The binder covers a patch of arginine decarboxylase made of one face of a helix and the loop and strand that follow it, with a valine from another loop alongside. A tyrosine lies in the middle, among glutamates, lysines, alanines and an arginine.

Target sequence: MNERMIQTLIPREFFVTSGVGMDSERAAAFDFALYDAGIGECNLVGVSSILPVNAVERERSKVILTPGEITFCVMSRAEGKSGEVIGAGIGYGRMVGENGSGIICEHHGHHSETYLIAKIREKLYKMAEIRAKEIVVNDLKAKSIEVEEAKFGSVVVALVFVF

The binder is a nanobody (VHH), which meets this surface with its three CDR loops and part of its framework.

Starting design: QVQLVESGGALVQPGGSLRLSCAASGFTFSTYYMRWYRQAPGKEREWVAGIFPGSGSTSYEDSVKGRFTISRDDARNTVYLQMNSLKPEDTAVYYCAADAISPADPGAGKTYWGQGTQVTVSS

Folding the sequences together gives this model.
């Protein structure tokens, strides 16, 4: 029996979700956005931009998250106040070729969903260009809102890893 | 109105060479990611080569590396595919494709396709 043991934390699945929140208090607006996205009961840990080889996208509804579970994600987040347009978005693409890993990009700000999607696509192409690789752009998700009078607003879009 | 027109396809013997051209109009060519794809009978369309705007960075599908060279001439709005050491398995209809990189481009989010040009490699 081999006495060496190599442990790696490589997720095999993920989902992409979005949520919005508004409240008179800034922190509450963010909490509501996480809850709306179905990840408000998780302890979220931000990770960088690499999608593991062969990771498969799942529907959020088919993933069970236990309250308090440590959950790794890439998050796009926007905050604003009364009258502002705010939005967030995430997309990913997969490199073509042997052992093609994926790249995840986010963008946020005072933008429409159409602009966010186009900007994320641009970022994915730039990351492919640096690597001199062809990329297949997969899902792009963006959410944009106008913040209600007398409130703070929060938009989140997250790519959440599942083990 | 966007047009991509491929030309240069022909019947050639194994080991021969061809140069394909794709003339583009209706968009700002110098800011577009240009690709070549091919589709053999009964198979799905597959990516062959790509060339980025600006940097001119290129990429190739493994089976064509060292044999095919993609290039672009932004002054003539044309992308090329030089194909050397042709094999029977290179037989396909070859398509030019264009994607906007800039989010401000009217064509952002779309892929434009040409009509294709037939390449046949046979004795």
């Amino acid at each position: 029996m081999n006495e060496r043991m190599i442990q790696t934390l490589i997720p095999r699945e993920f989902f992409v979700t979005s949520g919005v929140g508004m409240d008179s208090e800034r922190a509450a607006a963010f909490d509501f956005a996480l809850y709306d996205a179905g990840i408000g009961e998780c302890n979220l840990v931000g990770v960088s931009s690499i999608l593991p080889v062969n990771a498969v996208e799942r529907e959020r509804s088919k993933v069970i998250l236990t309250p308090g579970e440590i959950t790794f994600c890439v998050m796009s987040r926007a905050e604003g106040k009364s009258g502002e347009v705010i939005g967030a978005g995430i997309g990913y693409g997969r490199m073509v070729g042997e052992n093609g890993s994926g790249i995840i990009c986010e963008h946020h700000g005072h933008h429409s969903e159409t602009y966010l999607i186009a900007k994320i696509r641009e970022k994915l192409y730039k990351m492919a260009e640096i690597r001199a690789k062809e990329i297949v752009v997969n899902d792009l998700k963006a959410k944009s809102i106008e913040v209600e009078e007398a409130k703070f607003g929060s938009v989140v879009v997250a790519l959440v890893f599942v083990f | 109105q966007v047009q991509l027109v491929e030309s240069g396809g022909a019947l050639v013997q194994p080991g021969g060479s061809l140069r394909l051209s794709c003339a583009a109009s209706g968009f700002t060519f110098s800011t577009y990611y240009m690709r070549w794809y091919r589709q053999a009978p009964g198979k799905e369309r597959e990516w062959v080569a790509g060339i980025f705007p600006g940097s001119g960075s290129t990429s190739y599908e493994d089976s064509v590396k060292g044999r095919f060279t993609i290039s672009r001439d932004d002054a003539r709005n044309t992308v090329y595919l030089q194909m050397n050491s042709l094999k029977p398995e290179d037989t396909a209809v070859y398509y030019c494709a264009a994607d906007a990189i800039s989010p401000a481009d009217p064509g952002a989010g779309k892929t434009y396709w040409g009509q294709g040009t037939q390449v046949t490699v046979s004795s």

All structures and binding effects here are computed, not measured. Numbering is sequential along each chain rather than by an antibody scheme. Each round tests one substitution in the working design, the best sequence so far.

## Round 1: Asp99Asn

Asp99, in CDR3, only grazes the target's Tyr125. In silico, the Asp99Asn variant's affinity falls far below that of the starting design, and Asp stays. The variant cannot be placed reliably on the target. So faint a contact does not explain the loss; the carboxylate may help organize the binder's own loop.

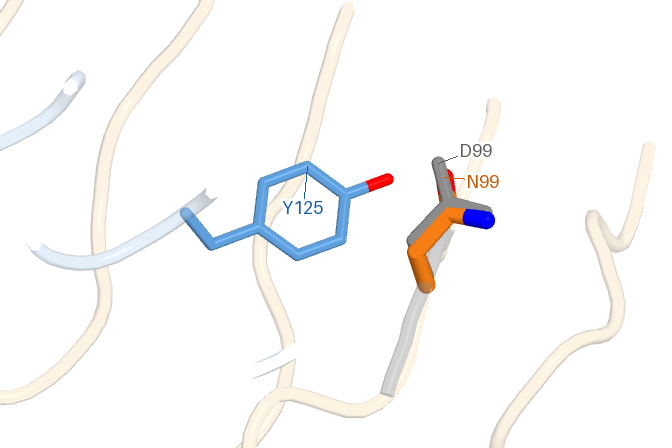
Asp99Asn laid onto the earlier pose, with the old side chain gray, the new one orange and the target's Tyr125 blue. The close-ups each come from a single predicted structure, whose polar contacts are dashed; the description keeps to bonds found in a majority of the models.

## Round 2: Ser59Asn

Ser59, in CDR2, rests against the target's Lys133. Once Ser59Asn is introduced, the nanobody is predicted to bind more tightly, and this becomes the working design. Asn59 reaches the target's Glu134 as well as Lys133. A slightly longer, neutral side chain probably covers this charged loop better.

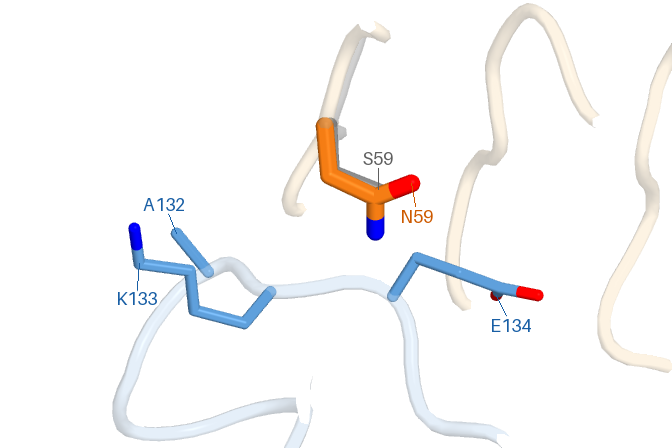
Ser59Asn beside the target's Ala132, Lys133 and Glu134.

## Round 3: Ala100Tyr

Ala100, in CDR3, makes marginal contact with the target's Tyr125. For Ala100Tyr, the predicted call is far worse, so Ala remains. No dependable bound arrangement emerges, which suggests that an aromatic ring is too bulky for this part of the loop.

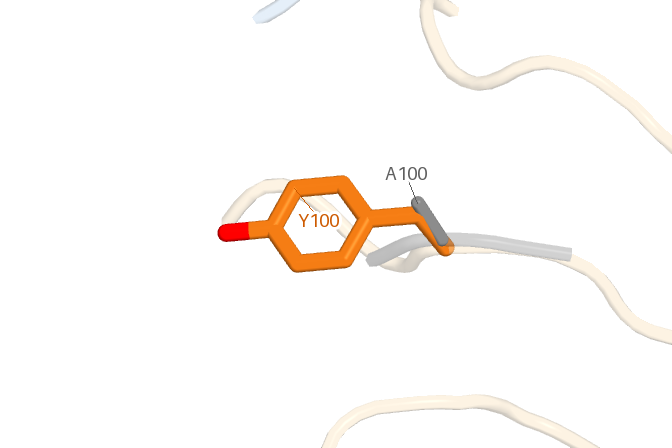
Ala100Tyr laid onto the earlier pose, with no target residue near enough to draw.

## Round 4: Pro103Arg

Pro103, in CDR3, lies against Ala118, Lys119 and Glu122 of the target helix. The computed affinity of Pro103Arg drops steeply relative to the working design, and the substitution is discarded. The complex is no longer modelled with confidence. A long, positive side chain may crowd the helix or be repelled by Lys119.

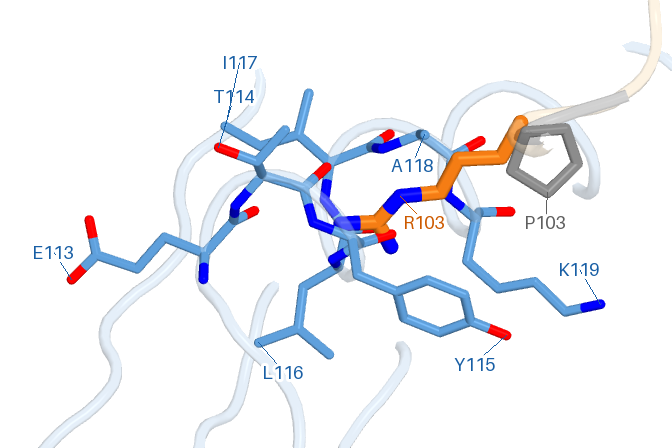
Pro103Arg laid onto the earlier pose, beside target residues Glu113 through Lys119.

## Round 5: Pro103Ala

The same proline, touching the target's Ala118, Lys119 and Glu122, now gives way to alanine. With Pro103Ala in place, the nanobody becomes a tighter binder in the model, and the substitution joins Asn59 in the working design.

Ala103 still contacts Ala118 and Lys119, and its backbone hydrogen-bonds to Glu122. Alanine has the backbone NH that proline lacks, a plausible source of the gain. Elsewhere, the binder's Ser57 loses a hydrogen bond to the backbone of the target's Glu129, apparently an affordable cost.

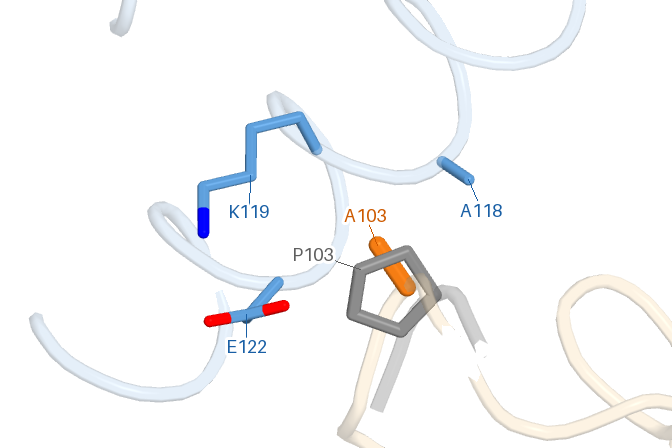
Pro103Ala with the target's Ala118, Lys119 and Glu122.

## Round 6: Ser57Arg

Ser57, in CDR2, brushes the target's Glu129 and Ala132. The computed call on Ser57Arg is no real difference, and Ser is retained. Arg57 hydrogen-bonds to the target backbone at Glu129 and Ile130 and leans on Ala132. The cost of ordering and desolvating a flexible, charged side chain may cancel these new contacts.

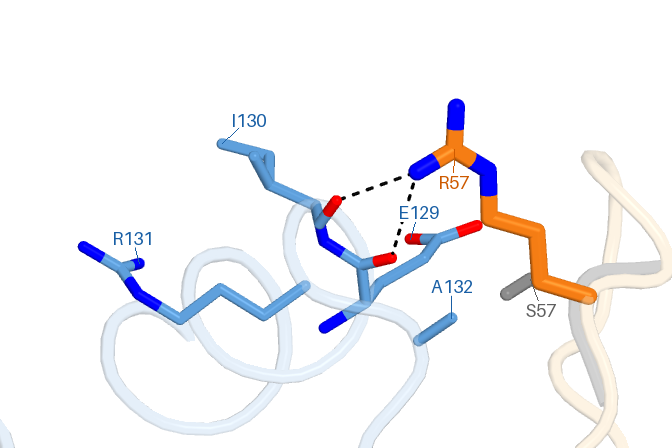
Ser57Arg beside target residues Glu129 through Ala132.

## Round 7: Ala100Gly

Ala100, lightly touching the target's Tyr125, loses its methyl group. In silico, the Ala100Gly variant's affinity is on par with the working design, which stays unchanged. Gly100 makes a backbone hydrogen bond to the target's Arg121, perhaps offset by greater flexibility in CDR3. Taken with the tyrosine result, this suggests that small size is what matters here.

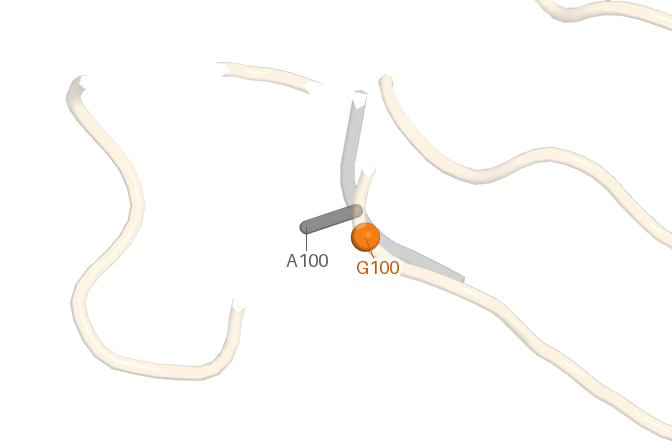
Ala100Gly, with no target residue within drawing distance.

## Round 8: Gly109Ala

Gly109, in CDR3, just reaches the target's Arg121. Once Gly109Ala is introduced, predicted binding weakens, so Gly is kept. Ala109 touches Arg121 just as faintly, and the contacts leave the decline unexplained. The methyl group may restrict the loop while earning nothing in return.

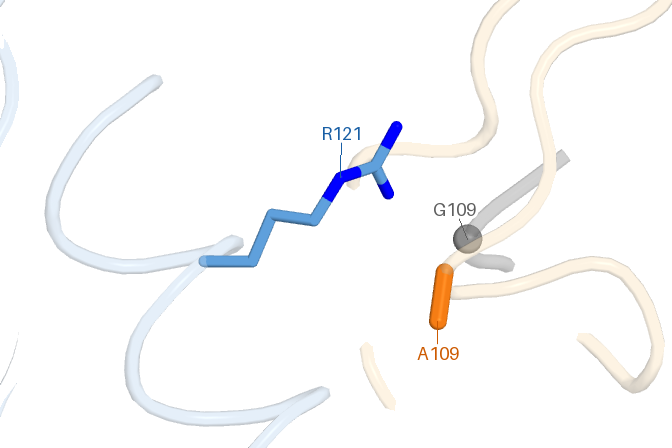
Gly109Ala near the target's Arg121.

## Round 9: Tyr33Pro

Tyr33, in CDR1, sits against the target's Tyr125 and hydrogen-bonds to its Glu134. For Tyr33Pro, the modelled verdict is much worse, and Tyr stays. The variant has no trustworthy placement. Proline offers neither the aromatic ring nor the hydroxyl, so it probably forfeits both interactions and may also distort the backbone.

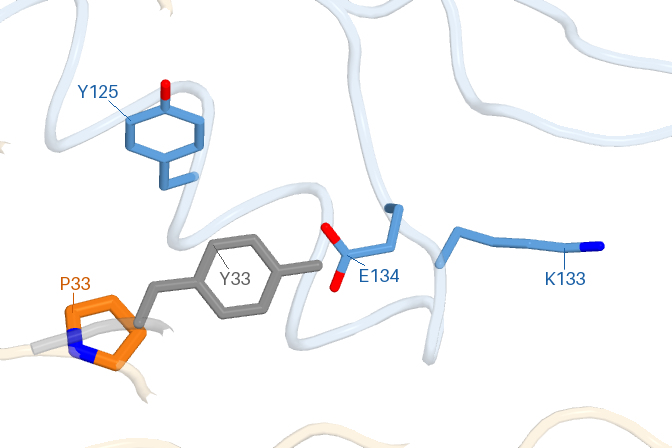
Tyr33Pro with the target's Tyr125, Lys133 and Glu134.

## Round 10: Phe52His

Phe52, in CDR2, covers Tyr125, Ala128 and Glu129 on the target helix. The predicted affinity of Phe52His declines sharply, and the working design keeps Phe. How the variant would sit is uncertain. Histidine's smaller, more polar ring is likely a poor match for the nonpolar surface of Tyr125 and Ala128.

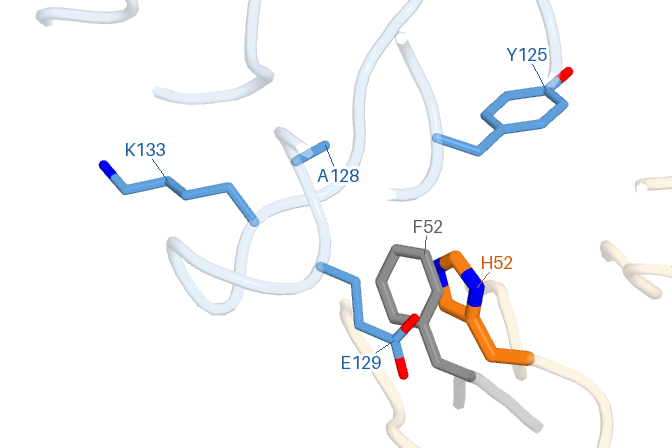
Phe52His with the target's Tyr125, Ala128, Glu129 and Lys133.

## Round 11: Thr58Trp

Thr58, in CDR2, has only glancing contact with the target's Ala132. With Thr58Trp, the nanobody is expected to bind far more weakly, and the substitution is dropped. No convincing complex is obtained. The old contact explains little, but the large indole might disturb CDR2 and its neighbouring contact residues.

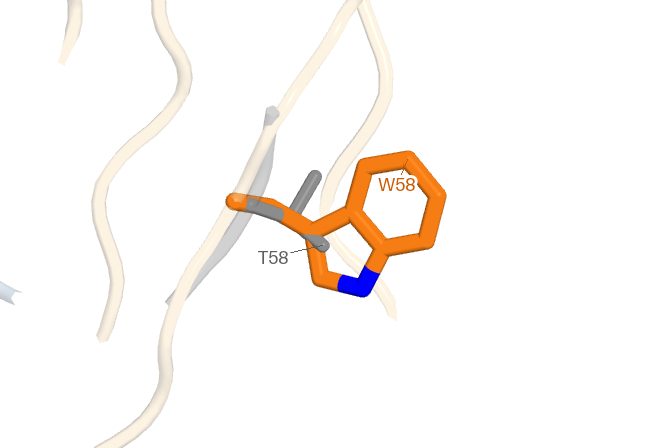
Thr58Trp laid onto the earlier pose, with no target residue close enough to show.

## Round 12: Gly109Met

Gly109, in faint contact with the target's Arg121, now receives a long, flexible side chain. The predicted call for Gly109Met is about the same, and it is not carried forward. Met109 lies along the target's Ile117, Ala118 and Arg121. This packing, which alanine lacks, may just repay the cost of replacing glycine.

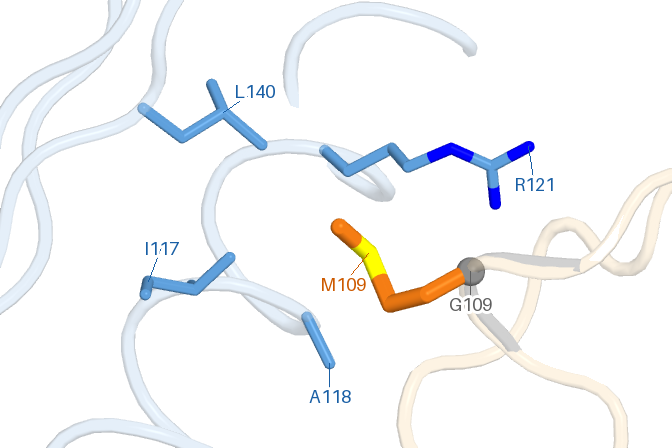
Gly109Met with the target's Ile117, Ala118, Arg121 and Leu140.

## Round 13: Asn59Glu

Asn59, in CDR2, contacts the target's Lys133 and Glu134. In silico, the Asn59Glu variant's affinity falls far short of the working design, so Asn stays. Its binding geometry is unresolved. Although Lys133 could attract a carboxylate, repulsion from Glu134 or the extra length may dominate.

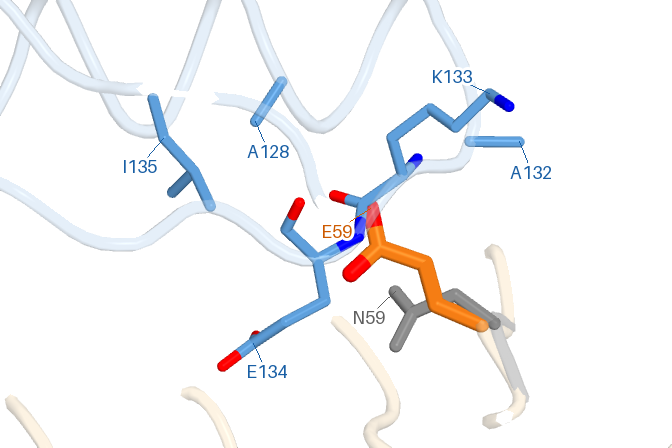
Asn59Glu laid onto the earlier pose, near the target's Ala128 and Ala132 through Ile135.

## Round 14: Asp99Gly

Asp99, at the fringe of the target's Tyr125, loses its side chain altogether. Once Asp99Gly is introduced, modelled binding becomes much weaker, and Asp is again kept. The variant finds no reliable position. Since neither asparagine nor glycine can stand in, the carboxylate itself seems important, perhaps for shaping CDR3.

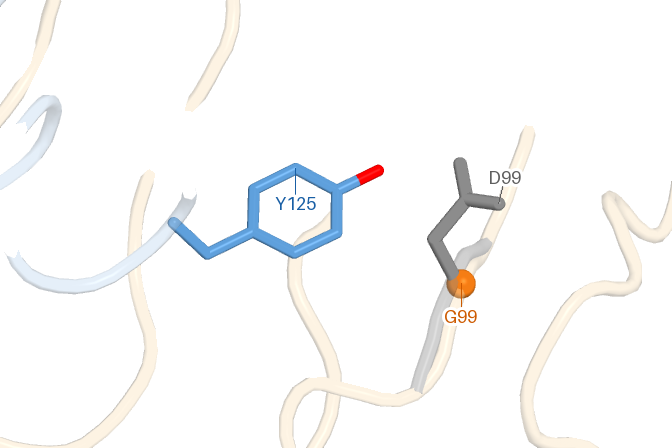
Asp99Gly laid onto the earlier pose, beside the target's Tyr125.

## Round 15: Ser102Gly

Ser102, in CDR3, skims the target's Glu122. For Ser102Gly, the computed verdict is essentially no change, and Ser remains. Gly102 keeps the same light contact, so the serine side chain probably contributes little.

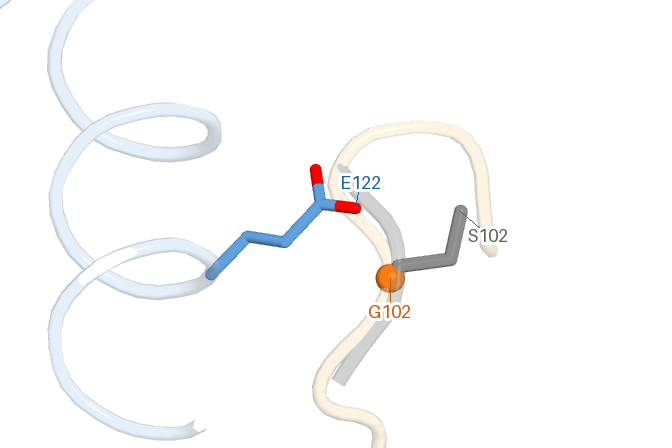
Ser102Gly near the target's Glu122.

## Round 16: Ile101Asp

Ile101, in CDR3, presses against the target's Tyr125. The predicted affinity of Ile101Asp is far lower than that of the working design, which keeps Ile. No bound structure can be assigned with confidence. Aspartate likely gives up hydrophobic packing while bringing negative charge near the target's Glu122.

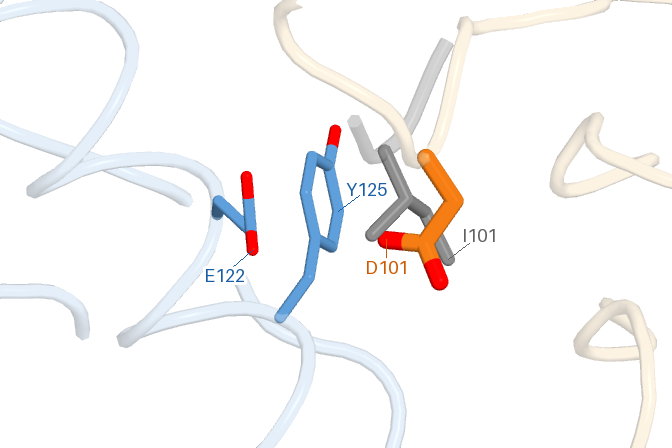
Ile101Asp laid onto the earlier pose, with the target's Glu122 and Tyr125.

## Round 17: Ser55Glu

Ser55, in CDR2, hydrogen-bonds to the target's Glu129. With Ser55Glu introduced, the nanobody becomes a far weaker binder in the model, so Ser stays. The variant's contacts cannot be read reliably. Replacing a hydroxyl donor with a carboxylate probably turns a hydrogen bond into repulsion.

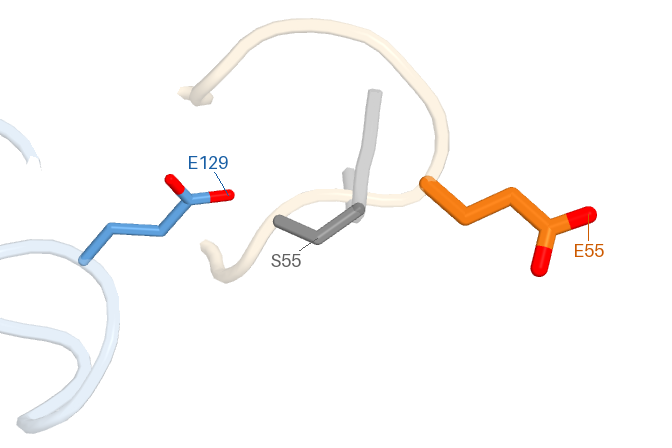
Ser55Glu laid onto the earlier pose, beside the target's Glu129.

## Round 18: Gly109Trp

Gly109, just within reach of the target's Arg121, takes the largest side chain. The predicted call on Gly109Trp is worse, and Gly is retained. Trp109 makes no persistent target contact, although the binder's Ala108 gains a backbone hydrogen bond to Arg121. Like alanine at position 109, tryptophan seems to pay for replacing glycine without methionine's compensating packing.

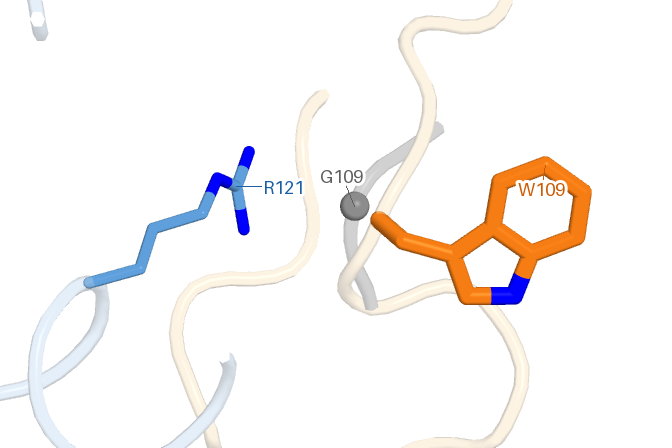
Gly109Trp near the target's Arg121.

## The final design

The best design overall carries Ser59Asn/Pro103Ala. It is predicted to bind far better than the starting design, with moderate confidence in the modelled interface.

Final sequence: QVQLVESGGALVQPGGSLRLSCAASGFTFSTYYMRWYRQAPGKEREWVAGIFPGSGSTNYEDSVKGRFTISRDDARNTVYLQMNSLKPEDTAVYYCAADAISAADPGAGKTYWGQGTQVTVSS

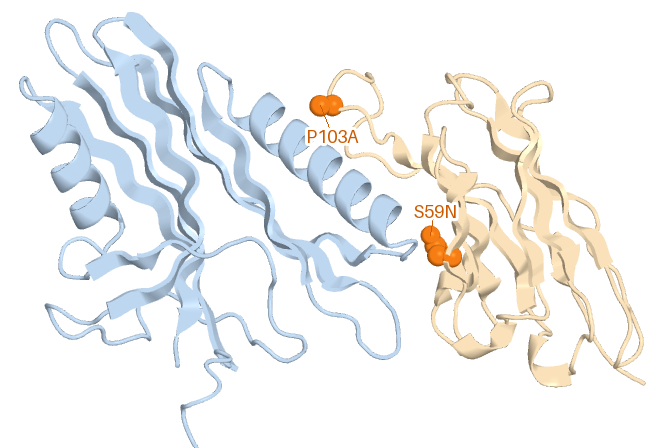
The whole final complex, with the target pale blue, the binder pale orange and the substituted side chains, Asn59 and Ala103, as orange spheres.

## What this target wants

The predictions favor aromatic and aliphatic side chains around the target's Tyr125, supplied by the binder's Tyr33, Phe52 and Ile101. The target's glutamates take hydrogen-bond donors from the binder: Tyr33 for Glu134, Ser55 for Glu129 and the backbone of a small Ala103 for Glu122. A neutral Asn59 suits the target's Lys133 and Glu134. Two untested binder residues complete the interface: Arg35 forms a salt bridge with Glu134 and a hydrogen bond with Tyr125, and framework Trp47 rests on the target's Val96 and Glu134.

Within the binder, the predictions also favor keeping Asp99, a small residue at 100 and glycine at 109, where methionine is tolerated. They argue against acidic side chains at 55, 59 and 101, proline at 33, histidine at 52, arginine at 103, alanine at 109 and large aromatic rings at 58, 100 and 109. Extra contacts at the edge of the site, as at 57 and 109, do not by themselves improve predicted binding.